# Tuning a helical minibinder against a Phytoplasma NifU protein

The starting design was a 68-residue minibinder that laid its third and fourth helices against the target, with its second helix touching one edge. The target was the NIF system FeS cluster assembly NifU N-terminal domain-containing protein from Phytoplasma.

Target sequence: MPERNKMFDAKKHEIIMKHYHNPQNQTDVRLPGYIPFEKQTSYCGDKVIIQLKCDNNKIIDIKYEANICSICVASASVMSVYLQHLTKTQTLNKINHFMAMVQNQTYDSTLLNSDLKSFDIVYQLPGKINCVLLPWQTLQEFLLG

Starting binder: DRLERAFRYFYDNPYSREGRRAARILYRERRYLGFRSFDDYLRYLRELVRVGKRAGLSARELYRLYLP

This is the structural model for those sequences.
Amino acid sequence: MPERNKMFDAKKHEIIMKHYHNPQNQTDVRLPGYIPFEKQTSYCGDKVIIQLKCDNNKIIDIKYEANICSICVASASVMSVYLQHLTKTQTLNKINHFMAMVQNQTYDSTLLNSDLKSFDIVYQLPGKINCVLLPWQTLQEFLLG
Amino acid sequence: DRLERAFRYFYDNPYSREGRRAARILYRERRYLGFRSFDDYLRYLRELVRVGKRAGLSARELYRLYLP
Repeated sequence: MPERNKMFDAKKHEIIMKHYHNPQNQTDVRLPGYIPFEKQTSYCGDKVIIQLKCDNNKIIDIKYEANICSICVASASVMSVYLQHLTKTQTLNKINHFMAMVQNQTYDSTLLNSDLKSFDIVYQLPGKINCVLLPWQTLQEFLLG
Repeated sequence: DRLERAFRYFYDNPYSREGRRAARILYRERRYLGFRSFDDYLRYLRELVRVGKRAGLSARELYRLYLP
């Protein structure tokens, strides 16, 4: 029944735990040829630094450093894996739908693969929503600026 | 830190009477987590601990990942 499915999905939790435990594309060093940018929240000092490599208006590679909560690391890890090789417009579209999903808003599920959709459990954890959104907001703000 | 200590105790004793009491402390302090009843929350926490242990996460790591 829907309440039981909403309460716990072991596969989705395992995907999030995997990206926390073995984060992809995390780095603490400045990489030549990458454009660095960052966002820091005013309330808790949470900070995400993203380093982006672009070629011909496409994202080639995404690296990040996250000096904040554990779920932000997992969120940045999945973002860094699944937003590569997209144009600016494609990237912004996928960001909008991921953020809508996390906030329990209408979104196009065909734009998000199963690993990204694992983060839909976060709506049940309202204190974690902003942490999950932070890396995505950081990239969104850079692309729109 | 009372909430983290309660979770550590629950993590080690999720099916005990004292573990249930620890879960109630967490439930009362986390009323905005979207669970409709304590029994639903307890079931969620037991599953979370089971899966977290299988994934190799310590009580502290699991707490920081999913709780405040």

All structures and binding effects were evaluated in silico, and none was measured.

Binder helix 3 ran across the target's Phe8, Ala10, Glu14 and Met17. Helix 4 met the target's His13, Met17, Tyr20, Ser70, Ile71, Leu125 and Lys128, and helix 2 reached its Leu125 and Pro126. Below, residues numbered 31 to 68 are the binder's, and all others are the target's. Each round made three swaps together in the current lead, the best design up to then.

## Helices 3 and 4

Round 1 changed Tyr44 to Arg, Glu47 to Ile and Glu61 to Trp. The first two had rested on the target's Phe8, and Glu61 on Tyr20. Predicted affinity decreased sharply. No reliable pose emerged, so the cause could not be traced.

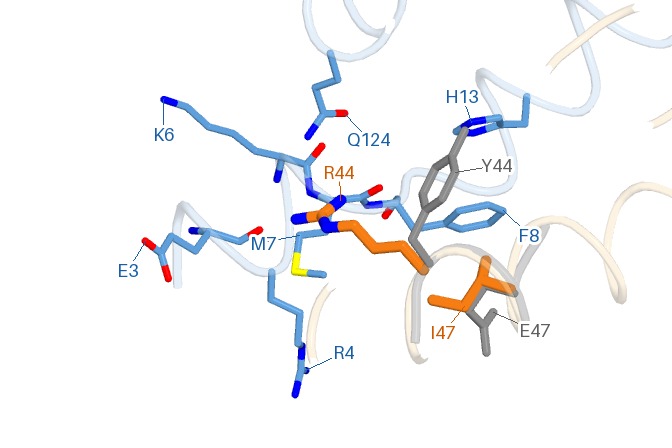
Tyr44 to Arg and Glu47 to Ile near target Phe8 and His13, laid onto the earlier pose, with old side chains gray, new ones orange and target residues blue. Throughout, dashed lines are the polar contacts of just the one model drawn; only those that persist from model to model count as bonds in the text.

Round 2 swapped Glu61 to Tyr, Arg64 to Gln and Tyr66 to Leu. Glu61 had touched Tyr20, and Arg64 had made a backbone hydrogen bond with Lys128. Tyr66 had lain against His13, Met17 and Leu125, hydrogen-bonding to the His13 backbone. The swaps were predicted to destabilize the complex greatly, and the binder could not be placed with confidence. Leucine may have been too small to replace the ring.

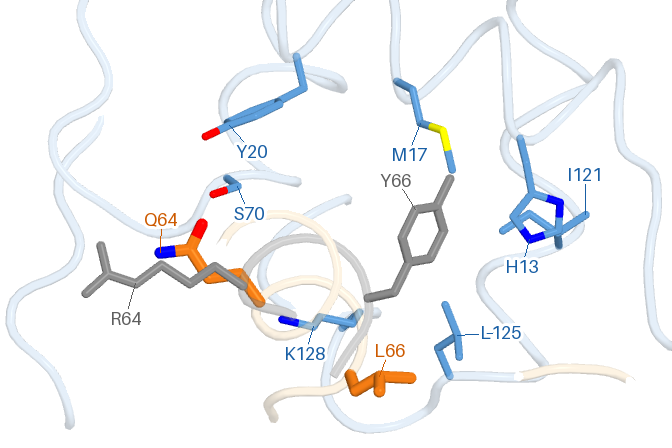
Tyr66 to Leu and Arg64 to Gln, laid onto the earlier pose, with target His13, Met17, Leu125 and Lys128.

In round 3 the swaps were Arg36 to His, Gly52 to Met and Leu65 to Trp. Arg36 had no stable partner, Gly52 grazed Met17, and Leu65 sat among Met17, Tyr20, Ser70 and Ile71. Predicted affinity fell steeply, again without a trustworthy pose. The added bulk may have crowded the surface around Met17.

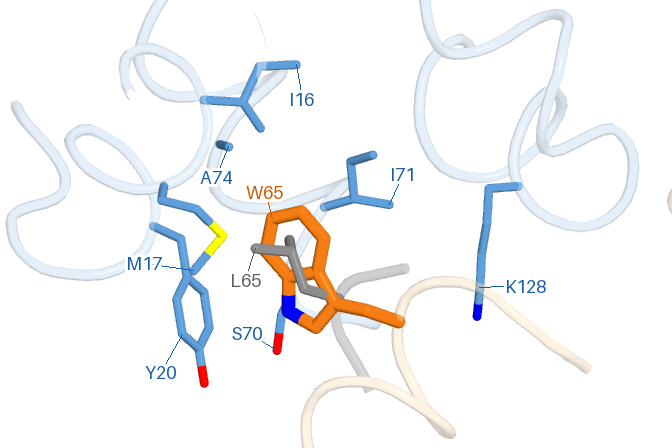
Leu65 to Trp beside target Met17, Tyr20, Ser70 and Ile71.

Round 4 took Glu47 to Gly, Leu57 to Thr and Tyr66 to Phe. Glu47 had leaned on Phe8, Leu57 on Met17, Tyr20 and His21, and Tyr66 on His13, Met17 and Leu125. Predicted affinity increased greatly, making this the current lead. Phe66 gave up the backbone hydrogen bond but added Ile16 and Ile121 to its neighbours, a largely nonpolar pocket that plausibly suited a plain ring. Thr57 hydrogen-bonded to His21, while Gly47 only brushed Phe8. Elsewhere, Tyr44 gained a hydrogen bond to His13 and Phe35 reached Gln124, so the gain may have been shared.

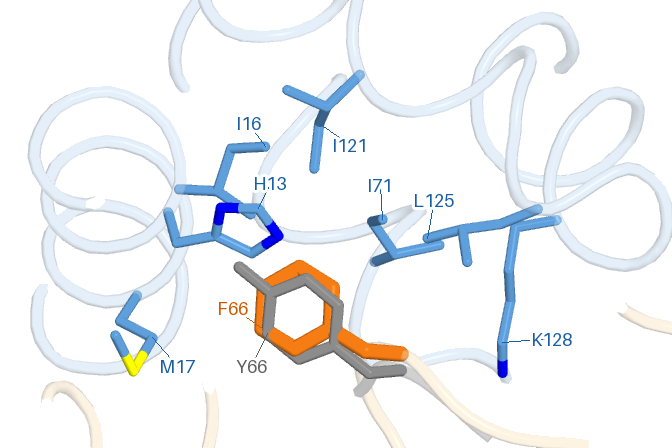
Tyr66 to Phe among target His13, Ile16, Met17, Ile121 and Leu125.

## The rim and the surface around target Met17

Round 5 changed Arg36 to Asp, Asp40 to Glu and Ala55 to Glu. Arg36 had only skimmed the target's Met1 and Glu3, and the other two had no persistent contact. The swaps were predicted to stabilize the complex, and all were carried forward. Asp36 formed a salt bridge with Lys6, and Glu55 formed one with Lys18 while lying against Glu14 and Met17. Glu40 hardly touched the target. Pairing acids with the lysines probably outweighed the repulsion between Glu55 and Glu14.

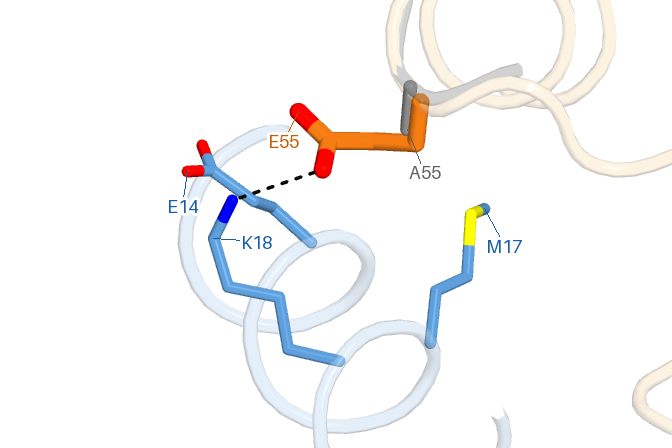
Ala55 to Glu with target Glu14, Met17 and Lys18.

Round 6 tried Glu40 to Trp, Glu61 to Ser and Leu62 to Phe. Glu40 had been at the fringe of Lys6 and Gln124, Glu61 on Tyr20, and Leu62 on Met17. A large decrease in predicted affinity followed. Trp40 met Lys6, Ser61 traded Tyr20 for a hydrogen bond to His21, and Phe62 stayed on Met17. However, Val51 and Phe66 lost Met17, and Thr57 lost its bond to His21. The larger ring at 62 may have displaced its neighbours.

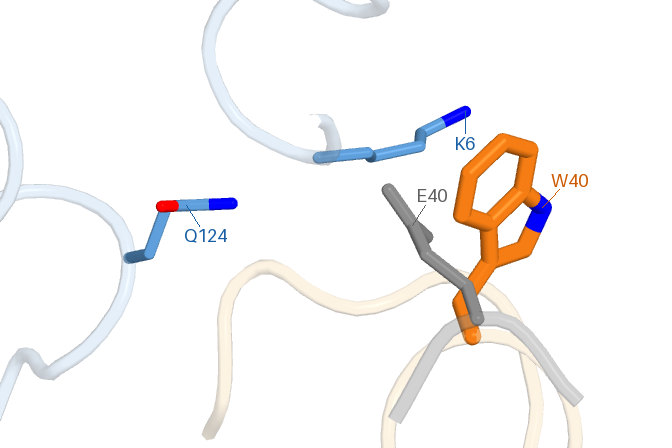
Glu40 to Trp near target Lys6 and Gln124.

Round 7 swapped Phe35 to Gln, Val51 to Ala and Leu65 to Met. Phe35 had covered Gln124 and Leu125; Val51 had spanned Phe8, Ala10, Glu14 and Met17; and Leu65 had met Tyr20, Ser70 and Ile71. The model predicted a strongly destabilized complex. Met65 kept those partners and added Met17, but Gln35 made no lasting contact, Ala51 retained only Phe8, and Tyr44 lost packing against His13 and Leu125. Reduced nonpolar coverage seemed the likeliest cause.

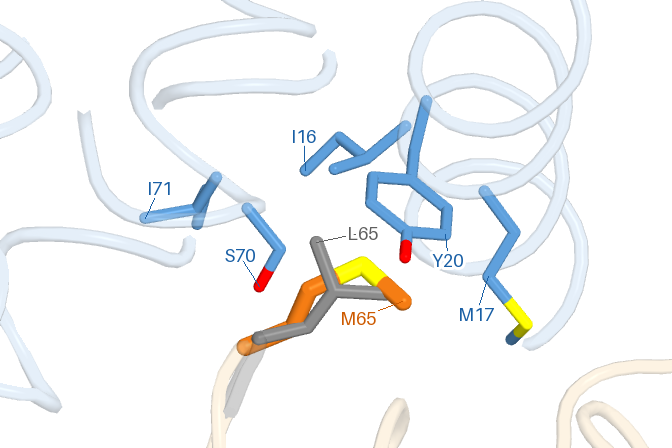
Leu65 to Met with target Met17, Tyr20, Ser70 and Ile71.

## The pocket by target His13 and its edges

Round 8 changed Tyr32 to His, Leu48 to Phe and Phe66 to Lys. Tyr32 had grazed the loop around Pro126, Leu48 had touched Phe8, and Phe66 had filled the pocket. Predicted affinity dropped heavily, and the pose was too uncertain to interpret. Burying a lysine's charge among isoleucines would be costly, which made it a plausible culprit.

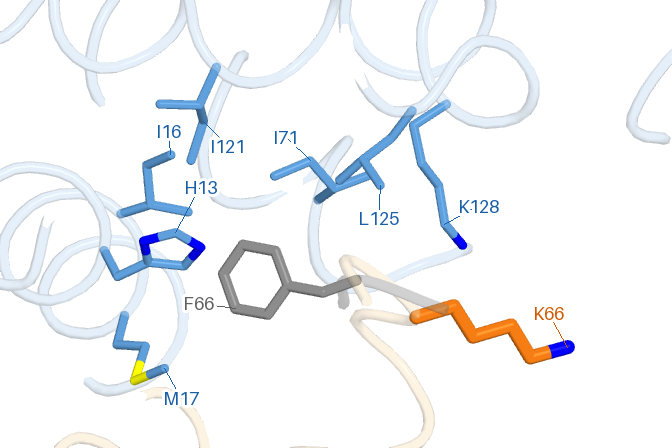
Phe66 to Lys with target His13, Ile16, Met17, Ile121 and Leu125.

Round 9 took Leu33 to His, Glu55 to Gly and Phe66 back to Tyr. Leu33 had lightly touched Gln124 and Pro126, Glu55 had bridged to Lys18, and Phe66 had occupied the pocket. Predicted affinity decreased. His33 stayed marginal, and Gly55 lost the target altogether. Tyr66 kept the ring's contacts and recovered the His13 backbone bond, so the missing salt bridge, along with glycine's poor helix propensity, offered a readier explanation than the hydroxyl.

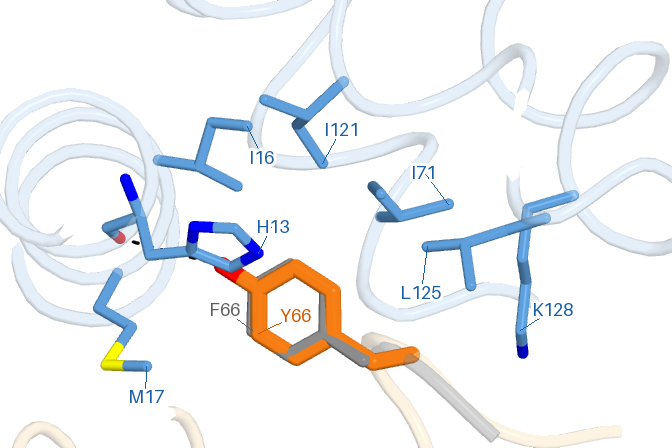
Phe66 to Tyr among target His13, Ile16, Met17, Ile121 and Leu125.

In round 10, Tyr32 went to Trp, Phe35 to Tyr and Glu55 to Pro. Tyr32 had been close to Pro126, Phe35 on Gln124 and Leu125, and Glu55 on Glu14, Met17 and Lys18. These swaps were predicted to destabilize the complex severely. Trp32 settled on Pro126, but Tyr35 held only Gln124, Pro55 had no steady partner, and Phe66 lost Ile121. Besides removing the salt bridge, proline probably distorted the end of helix 3.

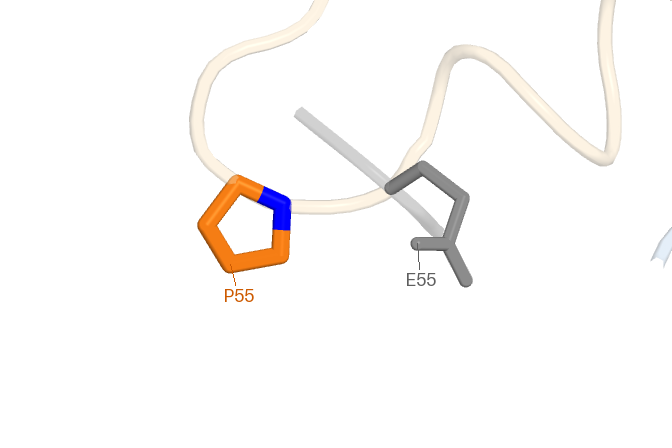
Glu55 to Pro, with the old binder laid onto the new pose and no target residue near enough to draw.

## The faces opposite target Phe8 and Glu14

Round 11 swapped Asp36 to Trp, Glu40 to Trp and Val51 to Glu. Asp36 had paired with Lys6, Glu40 had been peripheral, and Val51 had covered Phe8, Ala10, Glu14 and Met17. Predicted affinity decreased by a wide margin. Trp36 found Gln124 and Trp40 found Met7, but the Lys6 bridge was gone. Glu51 still touched Phe8 and Met17 while bringing its charge near Glu14, likely a poor fit for both the nonpolar patch and the neighbouring acid.

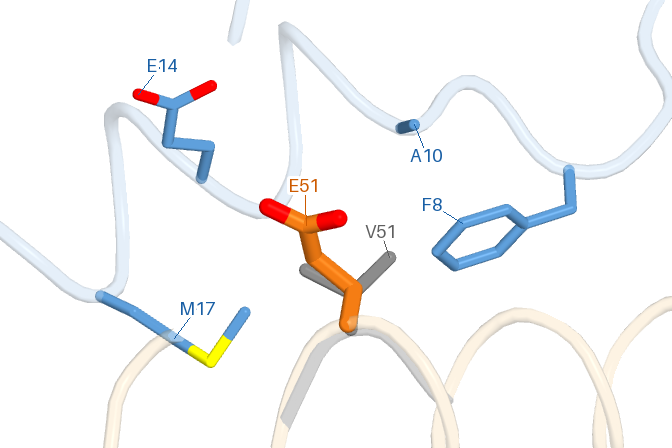
Val51 to Glu with target Phe8, Ala10, Glu14 and Met17.

Round 12 changed Gly52 to Leu, Glu61 to Val and Arg64 to Glu. Gly52 had just reached Met17, Glu61 had lain on Tyr20, and Arg64 had its backbone bond with Lys128. The predicted result was a large destabilization. Leu52 and Val61 both pressed on Met17, and Glu64 kept the backbone bond while adding a hydrogen bond to Ser70. Yet Val51 and Glu55 lost Met17, and the salt bridge from Arg54 to Glu14 broke. As with methionine earlier, a side chain at 52 may have wedged helix 3 away.

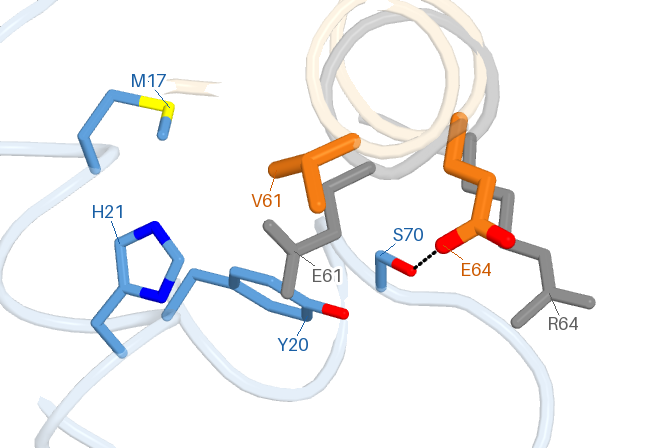
Arg64 to Glu and Glu61 to Val near target Met17, Tyr20, His21 and Ser70.

Round 13 took Phe35 to Asp, Gly47 to Asp and Leu48 to Ile. Phe35 had contacted Gln124 and Leu125, Gly47 had skimmed Phe8, and Leu48 had rested on it. Predicted affinity fell a long way. Asp47 touched Phe8 and Ile48 met both Phe8 and His13, but Asp35 disengaged, and Tyr44 and Phe66 both lost Leu125. As in round 7, a polar residue at 35 may have loosened this side of the interface.

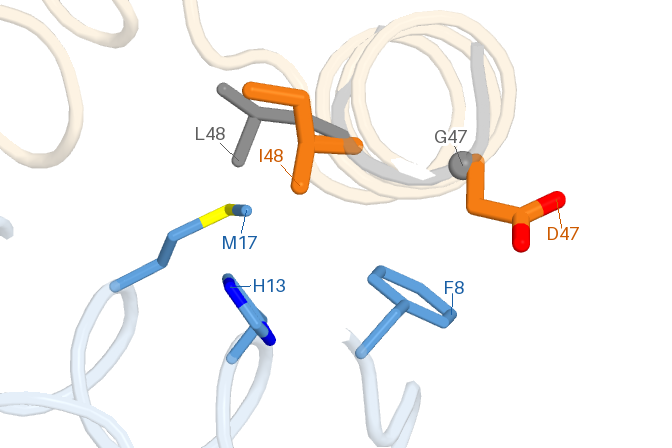
Leu48 to Ile and Gly47 to Asp with target Phe8, His13 and Met17.

## Helix 2, the C-terminus and the central contacts

Round 14 swapped Arg31 to Gly, Leu33 to Lys and Pro68 to Asn. Only Leu33 had any regular contact, a faint one with Gln124 and Pro126. Predicted affinity increased, and the variant became the current lead. Asn68 hydrogen-bonded to Lys128 and Phe66 gained Ile71, while Gly31 stayed clear and Lys33 only grazed Pro126. Leu67 lost a backbone bond with Lys128, Phe35 lost Leu125, and Leu48 now lay on His13 rather than Phe8. Removing proline may have let the tail settle more favorably, though the contacts gave no clear answer.

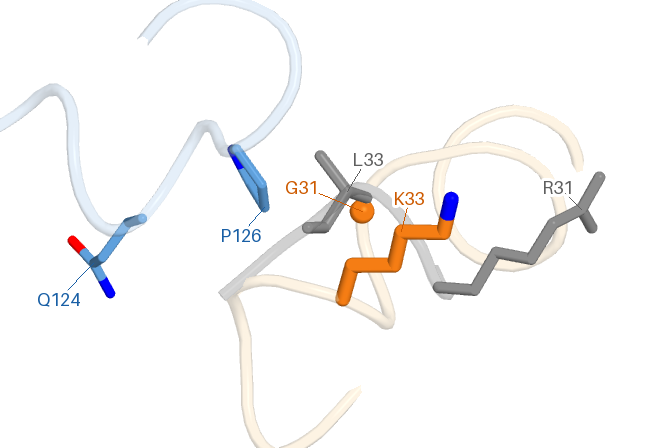
Leu33 to Lys and Arg31 to Gly near target Gln124 and Pro126.

Round 15 changed Val51 to Asn, Gly56 to His and Phe66 to Leu. Val51 had covered its patch from Phe8 to Met17, Gly56 had brushed His21, and Phe66 had filled the pocket, now including Ile71. The trio was predicted to destabilize the complex greatly, with no dependable pose. A polar residue at 51 and an underfilled pocket were both plausible causes.

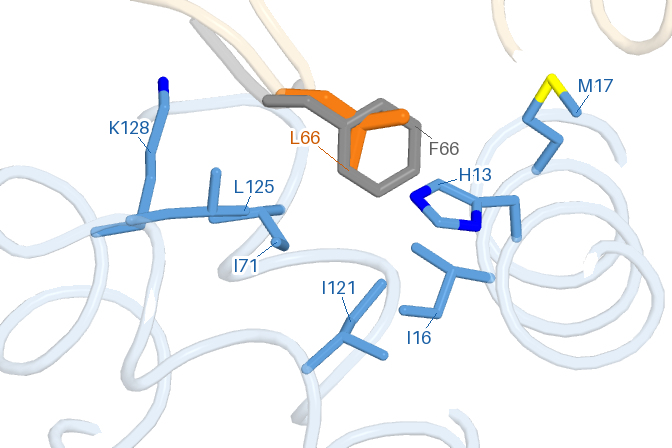
Phe66 to Leu among target His13, Ile16, Met17, Ile71, Ile121 and Leu125.

Round 16 tried Glu40 to Arg, Leu48 to Trp and Arg50 to His. Leu48 had sat against His13, while Glu40 and Arg50 had been on the margins of Gln124 and Phe8, respectively. Predicted affinity decreased sharply, and no convincing pose was found. Tryptophan, like phenylalanine before it, may have been too large for position 48.

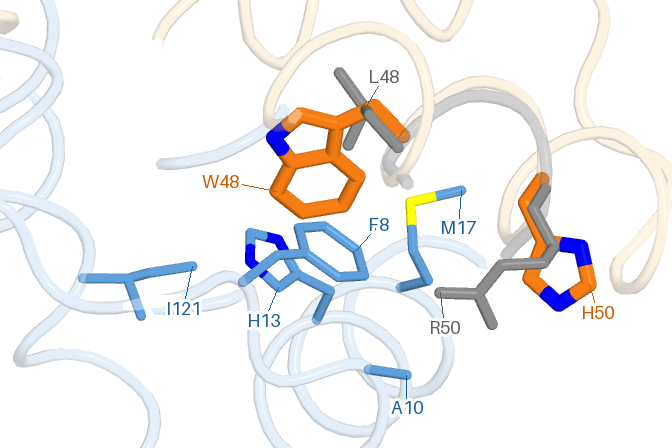
Leu48 to Trp and Arg50 to His near target Phe8, Ala10, His13 and Met17.

## What the target asks of a binder

The best design was that of round 14, which also carried the swaps of rounds 4 and 5. Its modelled interface was confident, and its predicted affinity was far above the starting design's.

Final binder: DRLERAFRYFYDNPYSREGRRAARILYRERGYKGFDSFDEYLRYLRGLVRVGKREGTSARELYRLFLN

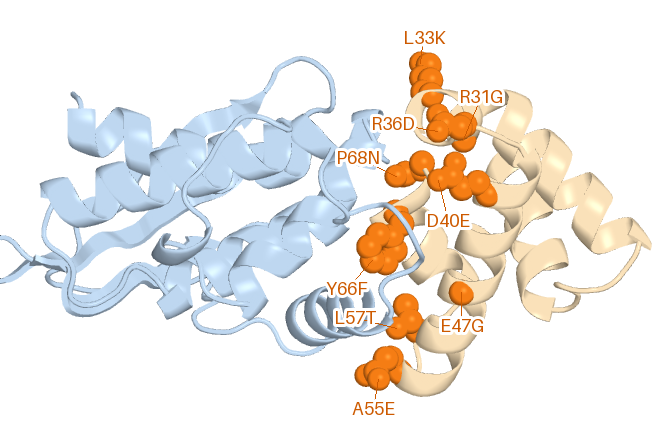
The final complex, with the target pale blue, the binder pale orange and side chains that differ from the start as orange spheres.

No swap was tested alone, so each preference was an inference. The predictions favored an aromatic ring at binder position 66, probably phenylalanine, in the target pocket formed by His13, Ile16, Met17, Ile71, Ile121 and Leu125. Around it they favored compact aliphatic residues: Val51 across the target's Phe8 to Met17 patch, Leu48 on His13, Leu62 on Met17, and Leu65 on Tyr20, Ser70 and Ile71. Tyr44 and Phe35 supplied rings on the flank, against the target's His13 and Gln124, respectively.

At the rim, the predictions favored matched polar partners: Arg54 for the target's Glu14, Glu55 for Lys18, Thr57 for His21 and Asn68 for Lys128. Glu61 was best left against Tyr20, and Asp36 may have helped, although its bridge to Lys6 was not among the final contacts.

The predictions argued against extra bulk at 48, 52, 62 and 65, polar residues at 35 and 51, leucine or lysine at 66, and glycine or proline at 55. New contacts were not enough when they came at the cost of established packing around the target's Met17 and Leu125.